# Mutating a minibinder against a Bacillota phosphodiester glycosidase domain-containing protein

The target was a phosphodiester glycosidase domain-containing protein from Bacillota.

Target sequence: MKKILSKPYRWAALYSIILTGAITFTLVDTFVLPKSITNISAKATESKTIGSTPSTSNSKSSTKDSSMKSETQETATITDKSYVDENIKITIETVRKYNSNIYVADIQISNAEYLKTALANNTYGRNITATTSDIAESNKAIFAVNGDFYGFRDGGYVLRNGISYRNIARSGDNEALVIDKEGNLSVVAESEVALDSLSNKGAWQVLSFGPGLVENGNIVVNSSSEVGQAMSSNPRTAIGQISKLHYVVIVSDGRTSDSEGLSLLQLAQEFKERNCTTAYNLDGGGSSTMYFNGEVINNPTSGKSIGERKVSDIVYVGY

Starting minibinder sequence: MTLEEVLARLTPEQRDELLSYVQDVKNEKGNIKKIILSGDNKEAYVYFRDYNGEKIDVKVDLQ

The two are predicted to dock like this:
Amino acid sequence: MKKILSKPYRWAALYSIILTGAITFTLVDTFVLPKSITNISAKATESKTIGSTPSTSNSKSSTKDSSMKSETQETATITDKSYVDENIKITIETVRKYNSNIYVADIQISNAEYLKTALANNTYGRNITATTSDIAESNKAIFAVNGDFYGFRDGGYVLRNGISYRNIARSGDNEALVIDKEGNLSVVAESEVALDSLSNKGAWQVLSFGPGLVENGNIVVNSSSEVGQAMSSNPRTAIGQISKLHYVVIVSDGRTSDSEGLSLLQLAQEFKERNCTTAYNLDGGGSSTMYFNGEVINNPTSGKSIGERKVSDIVYVGY
Amino acid sequence: MTLEEVLARLTPEQRDELLSYVQDVKNEKGNIKKIILSGDNKEAYVYFRDYNGEKIDVKVDLQ
Repeated sequence: MKKILSKPYRWAALYSIILTGAITFTLVDTFVLPKSITNISAKATESKTIGSTPSTSNSKSSTKDSSMKSETQETATITDKSYVDENIKITIETVRKYNSNIYVADIQISNAEYLKTALANNTYGRNITATTSDIAESNKAIFAVNGDFYGFRDGGYVLRNGISYRNIARSGDNEALVIDKEGNLSVVAESEVALDSLSNKGAWQVLSFGPGLVENGNIVVNSSSEVGQAMSSNPRTAIGQISKLHYVVIVSDGRTSDSEGLSLLQLAQEFKERNCTTAYNLDGGGSSTMYFNGEVINNPTSGKSIGERKVSDIVYVGY
Repeated sequence: MTLEEVLARLTPEQRDELLSYVQDVKNEKGNIKKIILSGDNKEAYVYFRDYNGEKIDVKVDLQ
């Protein structure tokens, strides 16, 4: 396979020189580092039954279900672009912009409890992963997107469905997304807010990726050189809030002939134009996946093929 | 192993998958330090530092 050095491989050739040096240095550095790669032990690892019943979503399957909400199935109105029941209203639109396919979910819920998260294999830990669709299906999600990057690092707050798993702030000016018990989104500096303080106020979710995209109705992406990759076009995943219990979730495709992807600034502009007062960036690139009504509805890219990348967690809407 | 040596052990599909992760890291996450293959070439461990210097590792399934 000599084609890896073709014209697009000018960047690959440059990067392979850098990676060779970095790999050599890291091997030496690794032998002198402490060997503790052990994940933070979490009280939820073994005692949880959350999402313990793997069952097929009954939205696209003829599988007889054991749903806790069988009454709501009878009252739901479902199309290929919408889901409506007494507590949950979801509308999906596809927008063509920035030479990319952009998938926009408008979500209204009656209570913050319906905006949930799930961990791959229902387990907190390092490098525990599954596809967004598998995690969504096993949790009977109506709608889902890939989550943050918690499973691949030691730092970053992890609070999921009211349960604290990791109380370690990332260094620097890293920002977390807080979803409070009323369902309000806020973006906080991890260095300035303790997870215990958020948990004592009843925080519902705390995710750690970022950056914030819109804060107090203002785009905040161009405010820092630390987002020096903000102008790079990529597949993207992000969540914002218009008003109480009213959210926008955006996934963009990228890295295909049909979709270039979005910069973080372009992504922030889309939330601003949709009247979001708060918006926050989640894991992107090959992870970017939107699931609705039993199906992946965007074209997630892993390598050159269309397909889902395994992720550590999802954000979802369901019961 | 050098990146060339890593890629030489992989199928075209595995190379595309690994390079997709490399692109994601360089675009949004940080600076790659090393890549290590599992013995059966079914997994790669991508080690990098984020832009604040935090050490991060991703296990990539290469199929």

All structures and binding outcomes described here were predicted by computation, and none was measured.

Round 1. In the starting binder, Q23 on helix 2 lay against target R255, and the loop residue Y51 against target Q229. Here Q23E+Y51R was examined. Predicted binding was enhanced, and this design became the template. E23 added a salt bridge to R255, while R51 only grazed target E226 and Q229. The pose shifted, and binder K29 lost its salt bridge to target D283. With contacts both gained and lost, neither mutation could be credited alone.

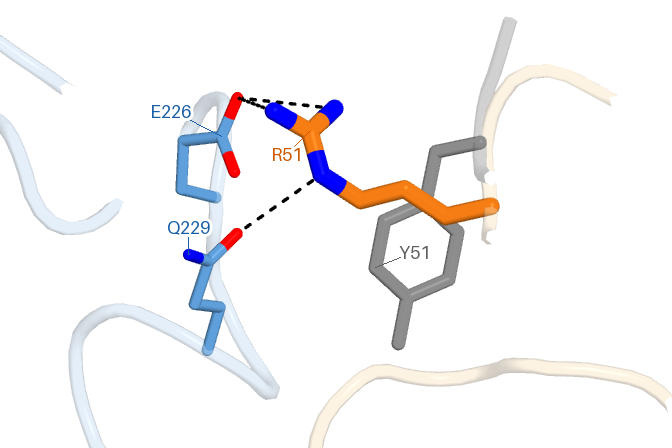
Y51R near target E226 and Q229, with the old side chain in gray, the new one in orange and target residues in blue. Dashes in these pictures mark polar contacts in a single prediction; the text follows the consensus of the predictions, so the two can differ.

Round 2. Y21M+K29G replaced a helix 2 tyrosine resting on target R309 and a loop lysine touching target G228. The binder bearing them was predicted to stick far better than the template, and took its place. M21 kept the R309 contact, and G29 brushed target Q229. In a shifted pose, binder E28 reached target F209 and binder D50 paired with target R153. Trimming these side chains may have let the binder settle more favorably, though their effects were not separated.

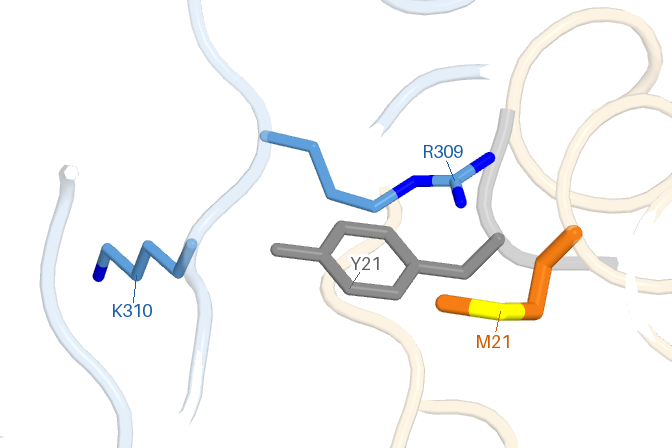
Y21M beside target R309 and K310.

Round 3. R51F+D57W changed an arginine that skimmed target E226 and a strand 3 aspartate salt-bridged to target R126. Modelled target engagement was reduced relative to the template. F51 made no lasting contact. W57 preserved the backbone hydrogen bonds to target N127 and F152 and leaned on target V32 and L33, but this hydrophobic packing probably did not repay the lost charge pair.

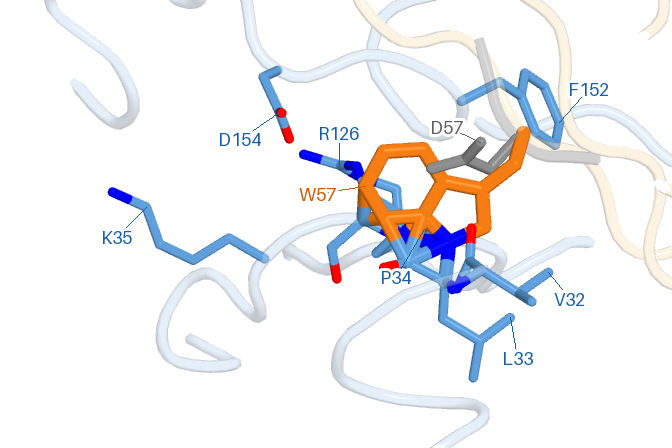
D57W among target V32, L33, R126 and F152.

Round 4. Binder D24 on helix 2 formed salt bridges with target R255 and R309, lay against G285 and hydrogen-bonded to the G286 backbone, while binder Y45 on strand 2 touched target F31. When D24S+Y45V was examined, predicted binding was diminished. S24 offered only a hydrogen bond to R309, and V45 lost touch with the target. The likelier cost was removing a carboxylate well suited to the flanking arginines.

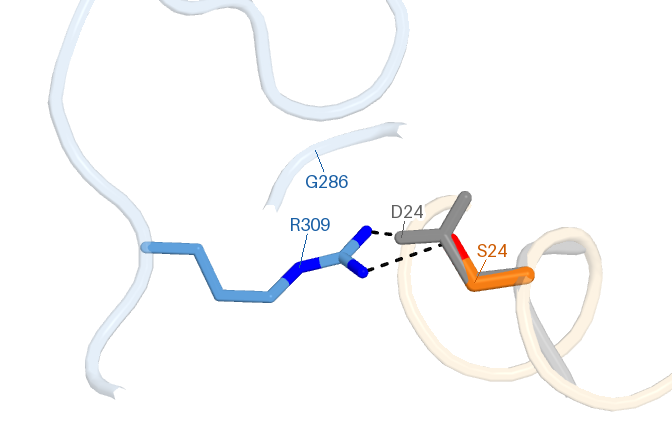
D24S with target G286 and R309, the old binder laid onto the new pose.

Round 5. Y45L+D61E altered the tyrosine on target F31 and a strand 3 aspartate paired with target K310. This binder was expected to stick about as well as the template, which was kept. The pose shifted and L45 made no stable contact, while E61 retained the salt bridge. The F31 contact therefore seemed dispensable, and the flexible lysine appeared to accept either acid.

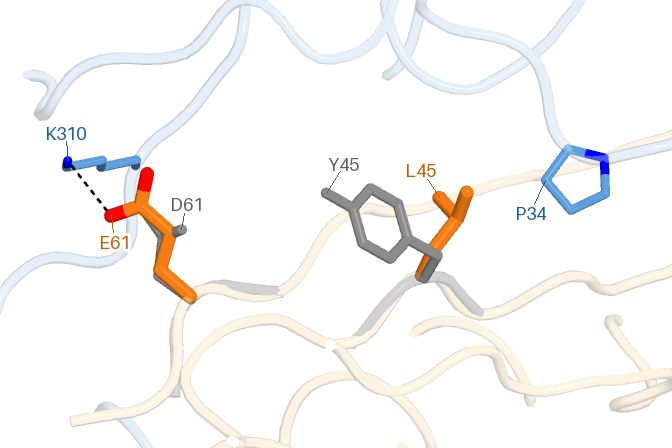
Y45L+D61E with target P34 and K310, the old binder superposed on the new pose.

Round 6. E17N+E54Y removed two glutamates: E17 lightly touched target S302 and G303, whereas E54 paired with target R153, lay against R170 and hydrogen-bonded to S171. Computed engagement fell below the template's. N17 hydrogen-bonded to S302 and Y54 to S171, but the pose moved, and R153 lost its contacts with binder positions 50, 54 and 56. A neutral ring was probably a poor substitute for an acid beside that arginine.

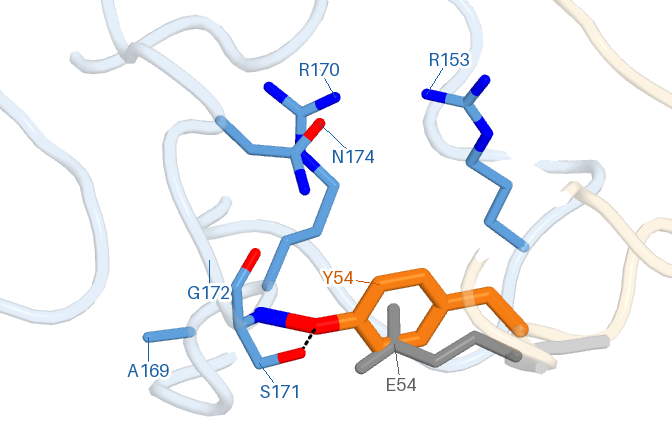
E54Y among target R153, R170, S171 and N174.

Round 7. Binder E23 was salt-bridged to target R255, and I36 on strand 1 had no consistent partner on the target. Here E23D+I36L was examined. Predicted binding was essentially unaffected, and the template stayed. Neither new residue held a target contact. The shorter acid apparently fell short of R255, suggesting that this salt bridge mattered little.

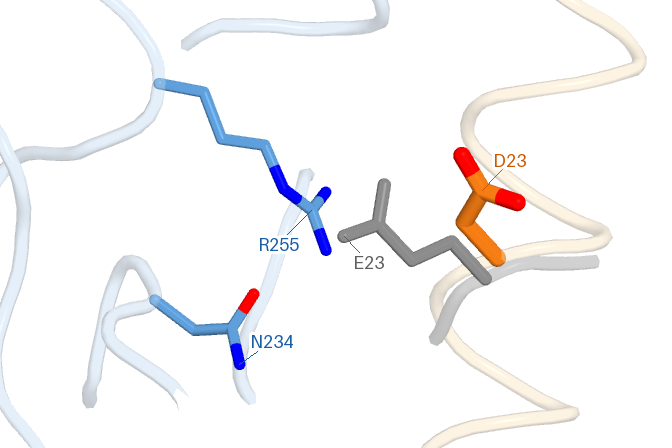
E23D near target N234 and R255.

Round 8. E23Q+K59R neutralized the glutamate paired with target R255 and replaced a strand 3 lysine that met target N127 through packing and a backbone hydrogen bond. The resulting binder was predicted to hold about as well as the template and was not adopted. Q23 scarcely reached R255, while R59 added a hydrogen bond to the N127 backbone. Either both changes were minor or they offset each other.

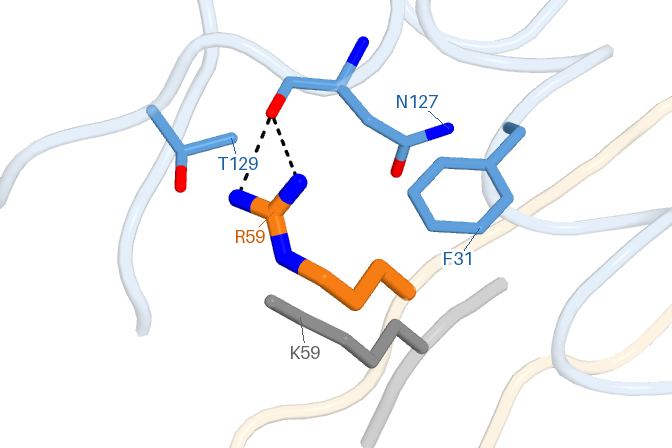
K59R with target F31, N127 and T129.

Round 9. E17R+D24T changed the glutamate skimming target S302 and G303 and the aspartate held by target R255 and R309. Modelled engagement was greatly reduced relative to the template. R17 rested on S302, and T24 made only a hydrogen bond to R309. As with serine, a hydroxyl seemed unable to replace the charge, and adding an arginine near this basic patch may have compounded the loss.

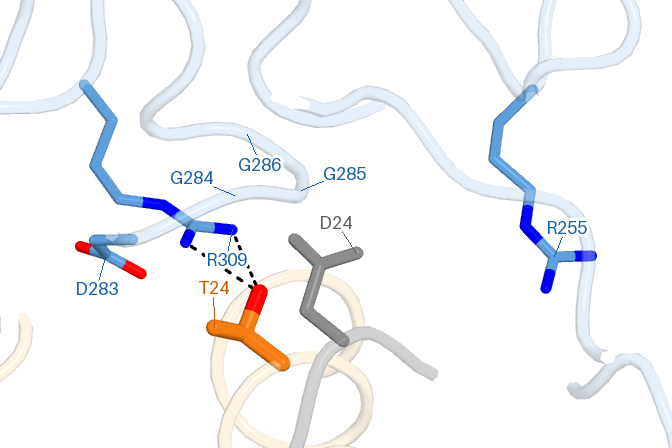
D24T among target R255, G285, G286 and R309.

Round 10. Binder M21 lay against target R309, and E23 paired with target R255. On examination of M21F+E23Q, predicted binding was sharply diminished. F21 and Q23 still touched those arginines, without the salt bridge, but the pose shifted, separating binder E28 from target F209 and breaking the hydrogen bond from binder S20 to R309. Since E23Q had been tolerated in round 8, the rigid ring at position 21 was the likelier cause.

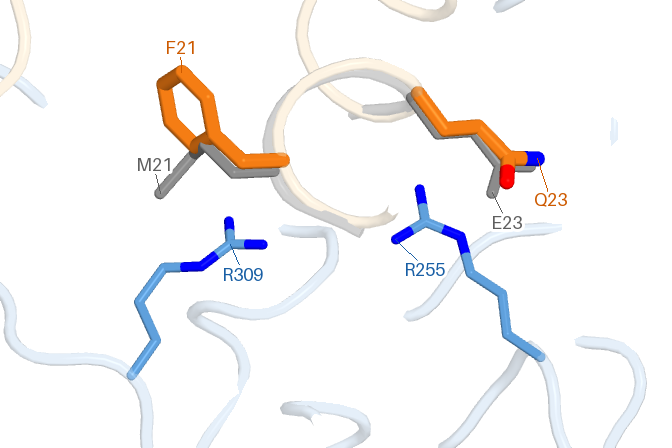
M21F+E23Q with target R255 and R309, the old binder overlaid on the new pose.

Round 11. D24H+E28L replaced the aspartate bridging target R255 and R309 and a helix 2 glutamate resting on target F209. The binder bearing them was predicted to stick less well than the template. H24 touched target F149 and G284 and hydrogen-bonded to D283, while L28 contacted both F149 and F209. The added packing apparently could not make up for the missing salt bridges.

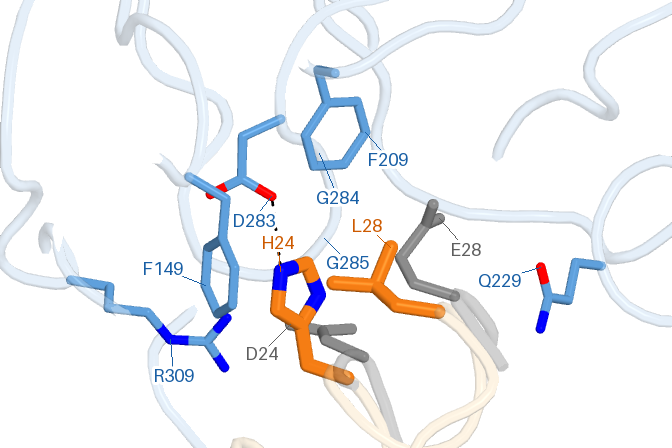
D24H+E28L among target F149, F209, D283, G284 and R309.

Round 12. I56M+V58F altered strand 3, where I56 sat against target F149 and R153, and V58 against target F152. Computed engagement was far below the template's. M56 kept the same partners, and F58 extended to F149 and R309. However, the pose shifted, and binder M21, E28 and D50 lost target R309, F209 and R153, respectively. Extra bulk may have displaced the binder, and giving up β-branched residues, which favor strands, may also have hurt.

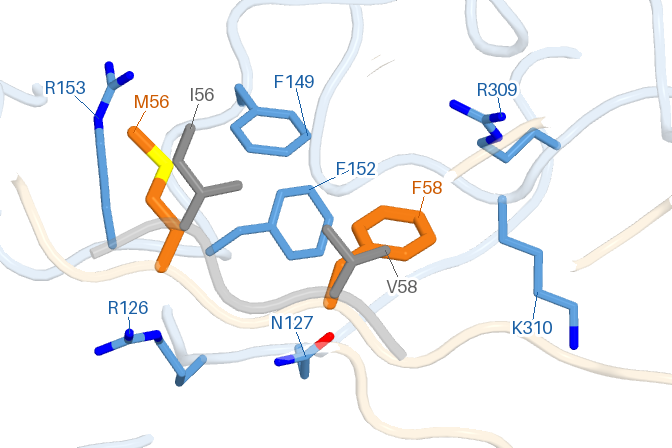
I56M+V58F with target F149, F152, R153 and R309, the old binder laid onto the new pose.

Round 13. The same binder residues, I56 on target F149 and R153 and V58 on target F152, were examined as I56D+V58I. Predicted binding was greatly diminished. D56 formed a salt bridge with R153 but left F149, I58 touched both phenylalanines, and the binder adopted a different pose. Placing a charge beside an aromatic patch was a plausible cause, although the larger residue at 58 could have contributed.

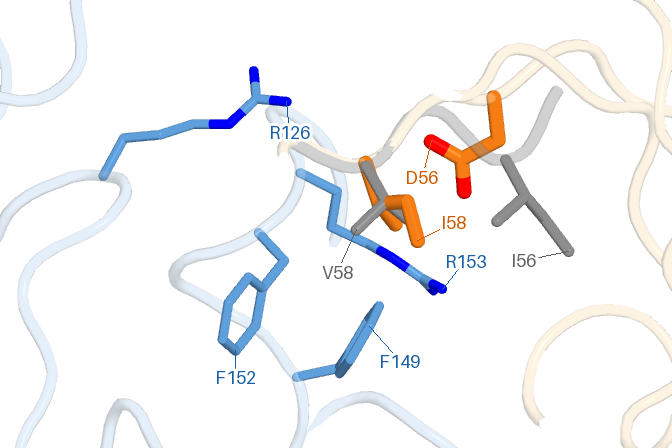
I56D+V58I with target F149, F152 and R153, the old binder superposed on the new pose.

Round 14. M21F+D57E changed the methionine on target R309 and the aspartate that paired with target R126 and made backbone hydrogen bonds to N127 and F152. This binder was expected to stick far worse than the template. F21 still met R309, but E57 kept only the F152 bond, and in the shifted pose binder E54 lost its hydrogen bonds to target S171. The result echoed round 10 in implicating a ring at 21, though the longer acid may have shared the blame.

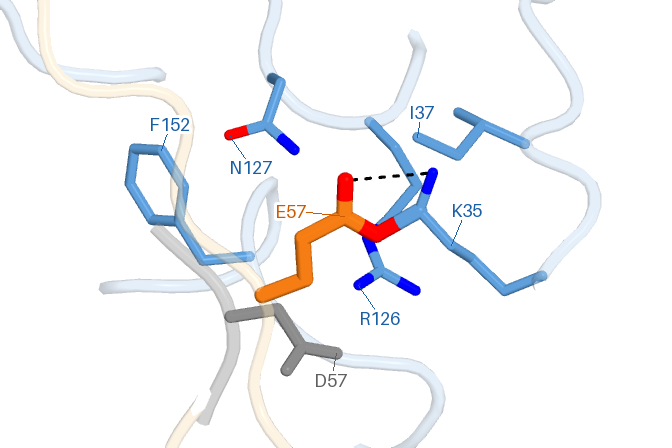
D57E with target R126, N127 and F152, the old binder overlaid on the new pose.

Round 15. I36M+Y45H replaced an isoleucine without a regular target contact and the tyrosine on target F31. Modelled engagement was comparable to that of the template, which was retained. The pose shifted, M36 stayed clear of the target, and H45 just brushed target N127. Neither position appeared to carry much of the interface.

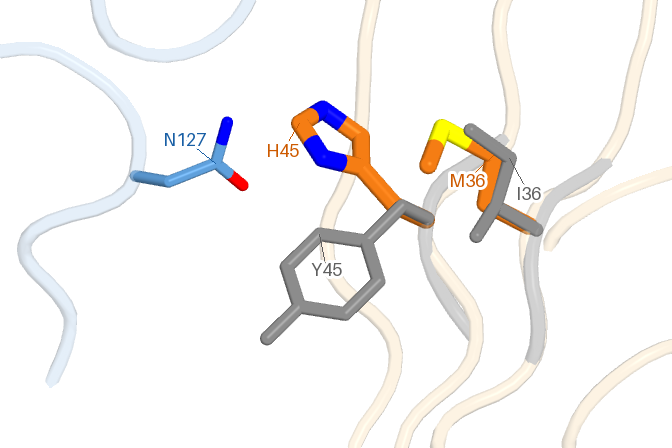
I36M+Y45H with target N127, the old binder laid onto the new pose.

Round 16. Binder D24 engaged target R255, R309, G285 and G286, while I36 had no persistent target contact. Here D24E+I36M was examined, and predicted binding was strongly diminished. E24 reproduced the aspartate's interactions and M36 added none, so the contacts did not explain the drop. Because I36M had been tolerated in round 15, the extra length of glutamate in a closely fitted site was the more likely problem.

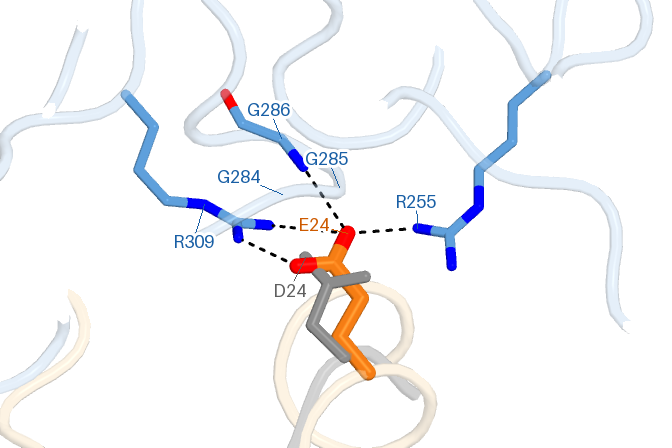
D24E among target R255, G285, G286 and R309.

Round 17. E17Q+K26R changed helix 2 residues with only glancing contacts, E17 to target S302 and G303 and K26 to target Q229. The binder bearing them was predicted to stick about as well as the template and was not carried forward. Q17 and R26 made the same faint contacts, which probably left conservative substitutions little to alter.

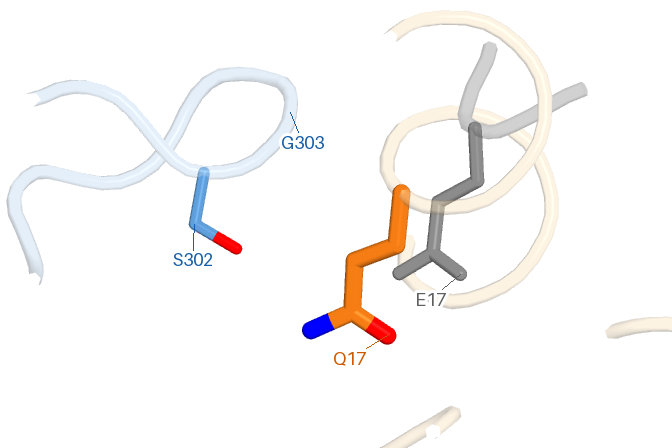
E17Q near target S302 and G303.

The best design overall was the template from round 2, carrying Y21M+Q23E+K29G+Y51R. It was predicted to bind far better than the starting binder, and its interface was modelled with confidence.

Final sequence: MTLEEVLARLTPEQRDELLSMVEDVKNEGGNIKKIILSGDNKEAYVYFRDRNGEKIDVKVDLQ

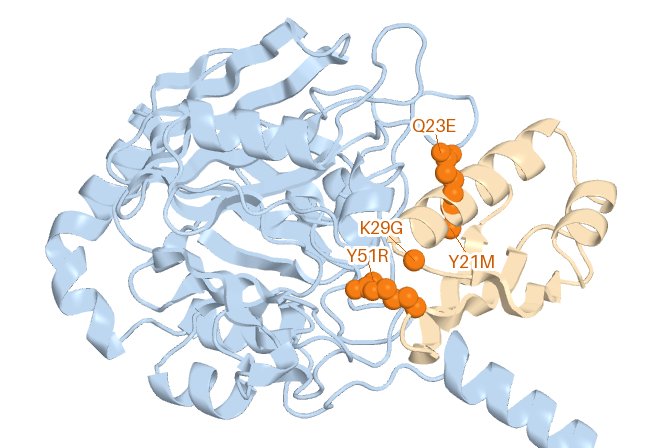
The whole final complex, with the target in pale blue, the binder in pale orange and the side chains that differ from the start as orange spheres.

The predictions favored a binder that met this target's basic loop residues with well-placed acids. The clearest preference was for aspartate at binder position 24, engaging target R255, R309 and the glycine loop: every design with serine, threonine, histidine or even glutamate there fared worse. The best model also paired binder D50 and E54 with target R153, and binder D57 with target R126, while the strand 3 backbone hydrogen-bonded to target N127 and F152. Either acid at binder position 61 appeared to suit target K310.

For packing, the predictions favored moderate, nonaromatic side chains: binder I56 and V58 on target F149 and F152, and a flexible M21 on target R309, accompanied by glycine at binder position 29. Binder positions 23, 36 and 45 tolerated some variation, as did 17, 26 and 59 for conservative changes. Because mutations always came in pairs, these assignments remained inferences. On that evidence, the changes to avoid in the binder were replacing D24, putting aromatic rings at 21 or 58, placing an acid at 56, and disturbing the salt bridges from 54 and 57, even in exchange for new contacts.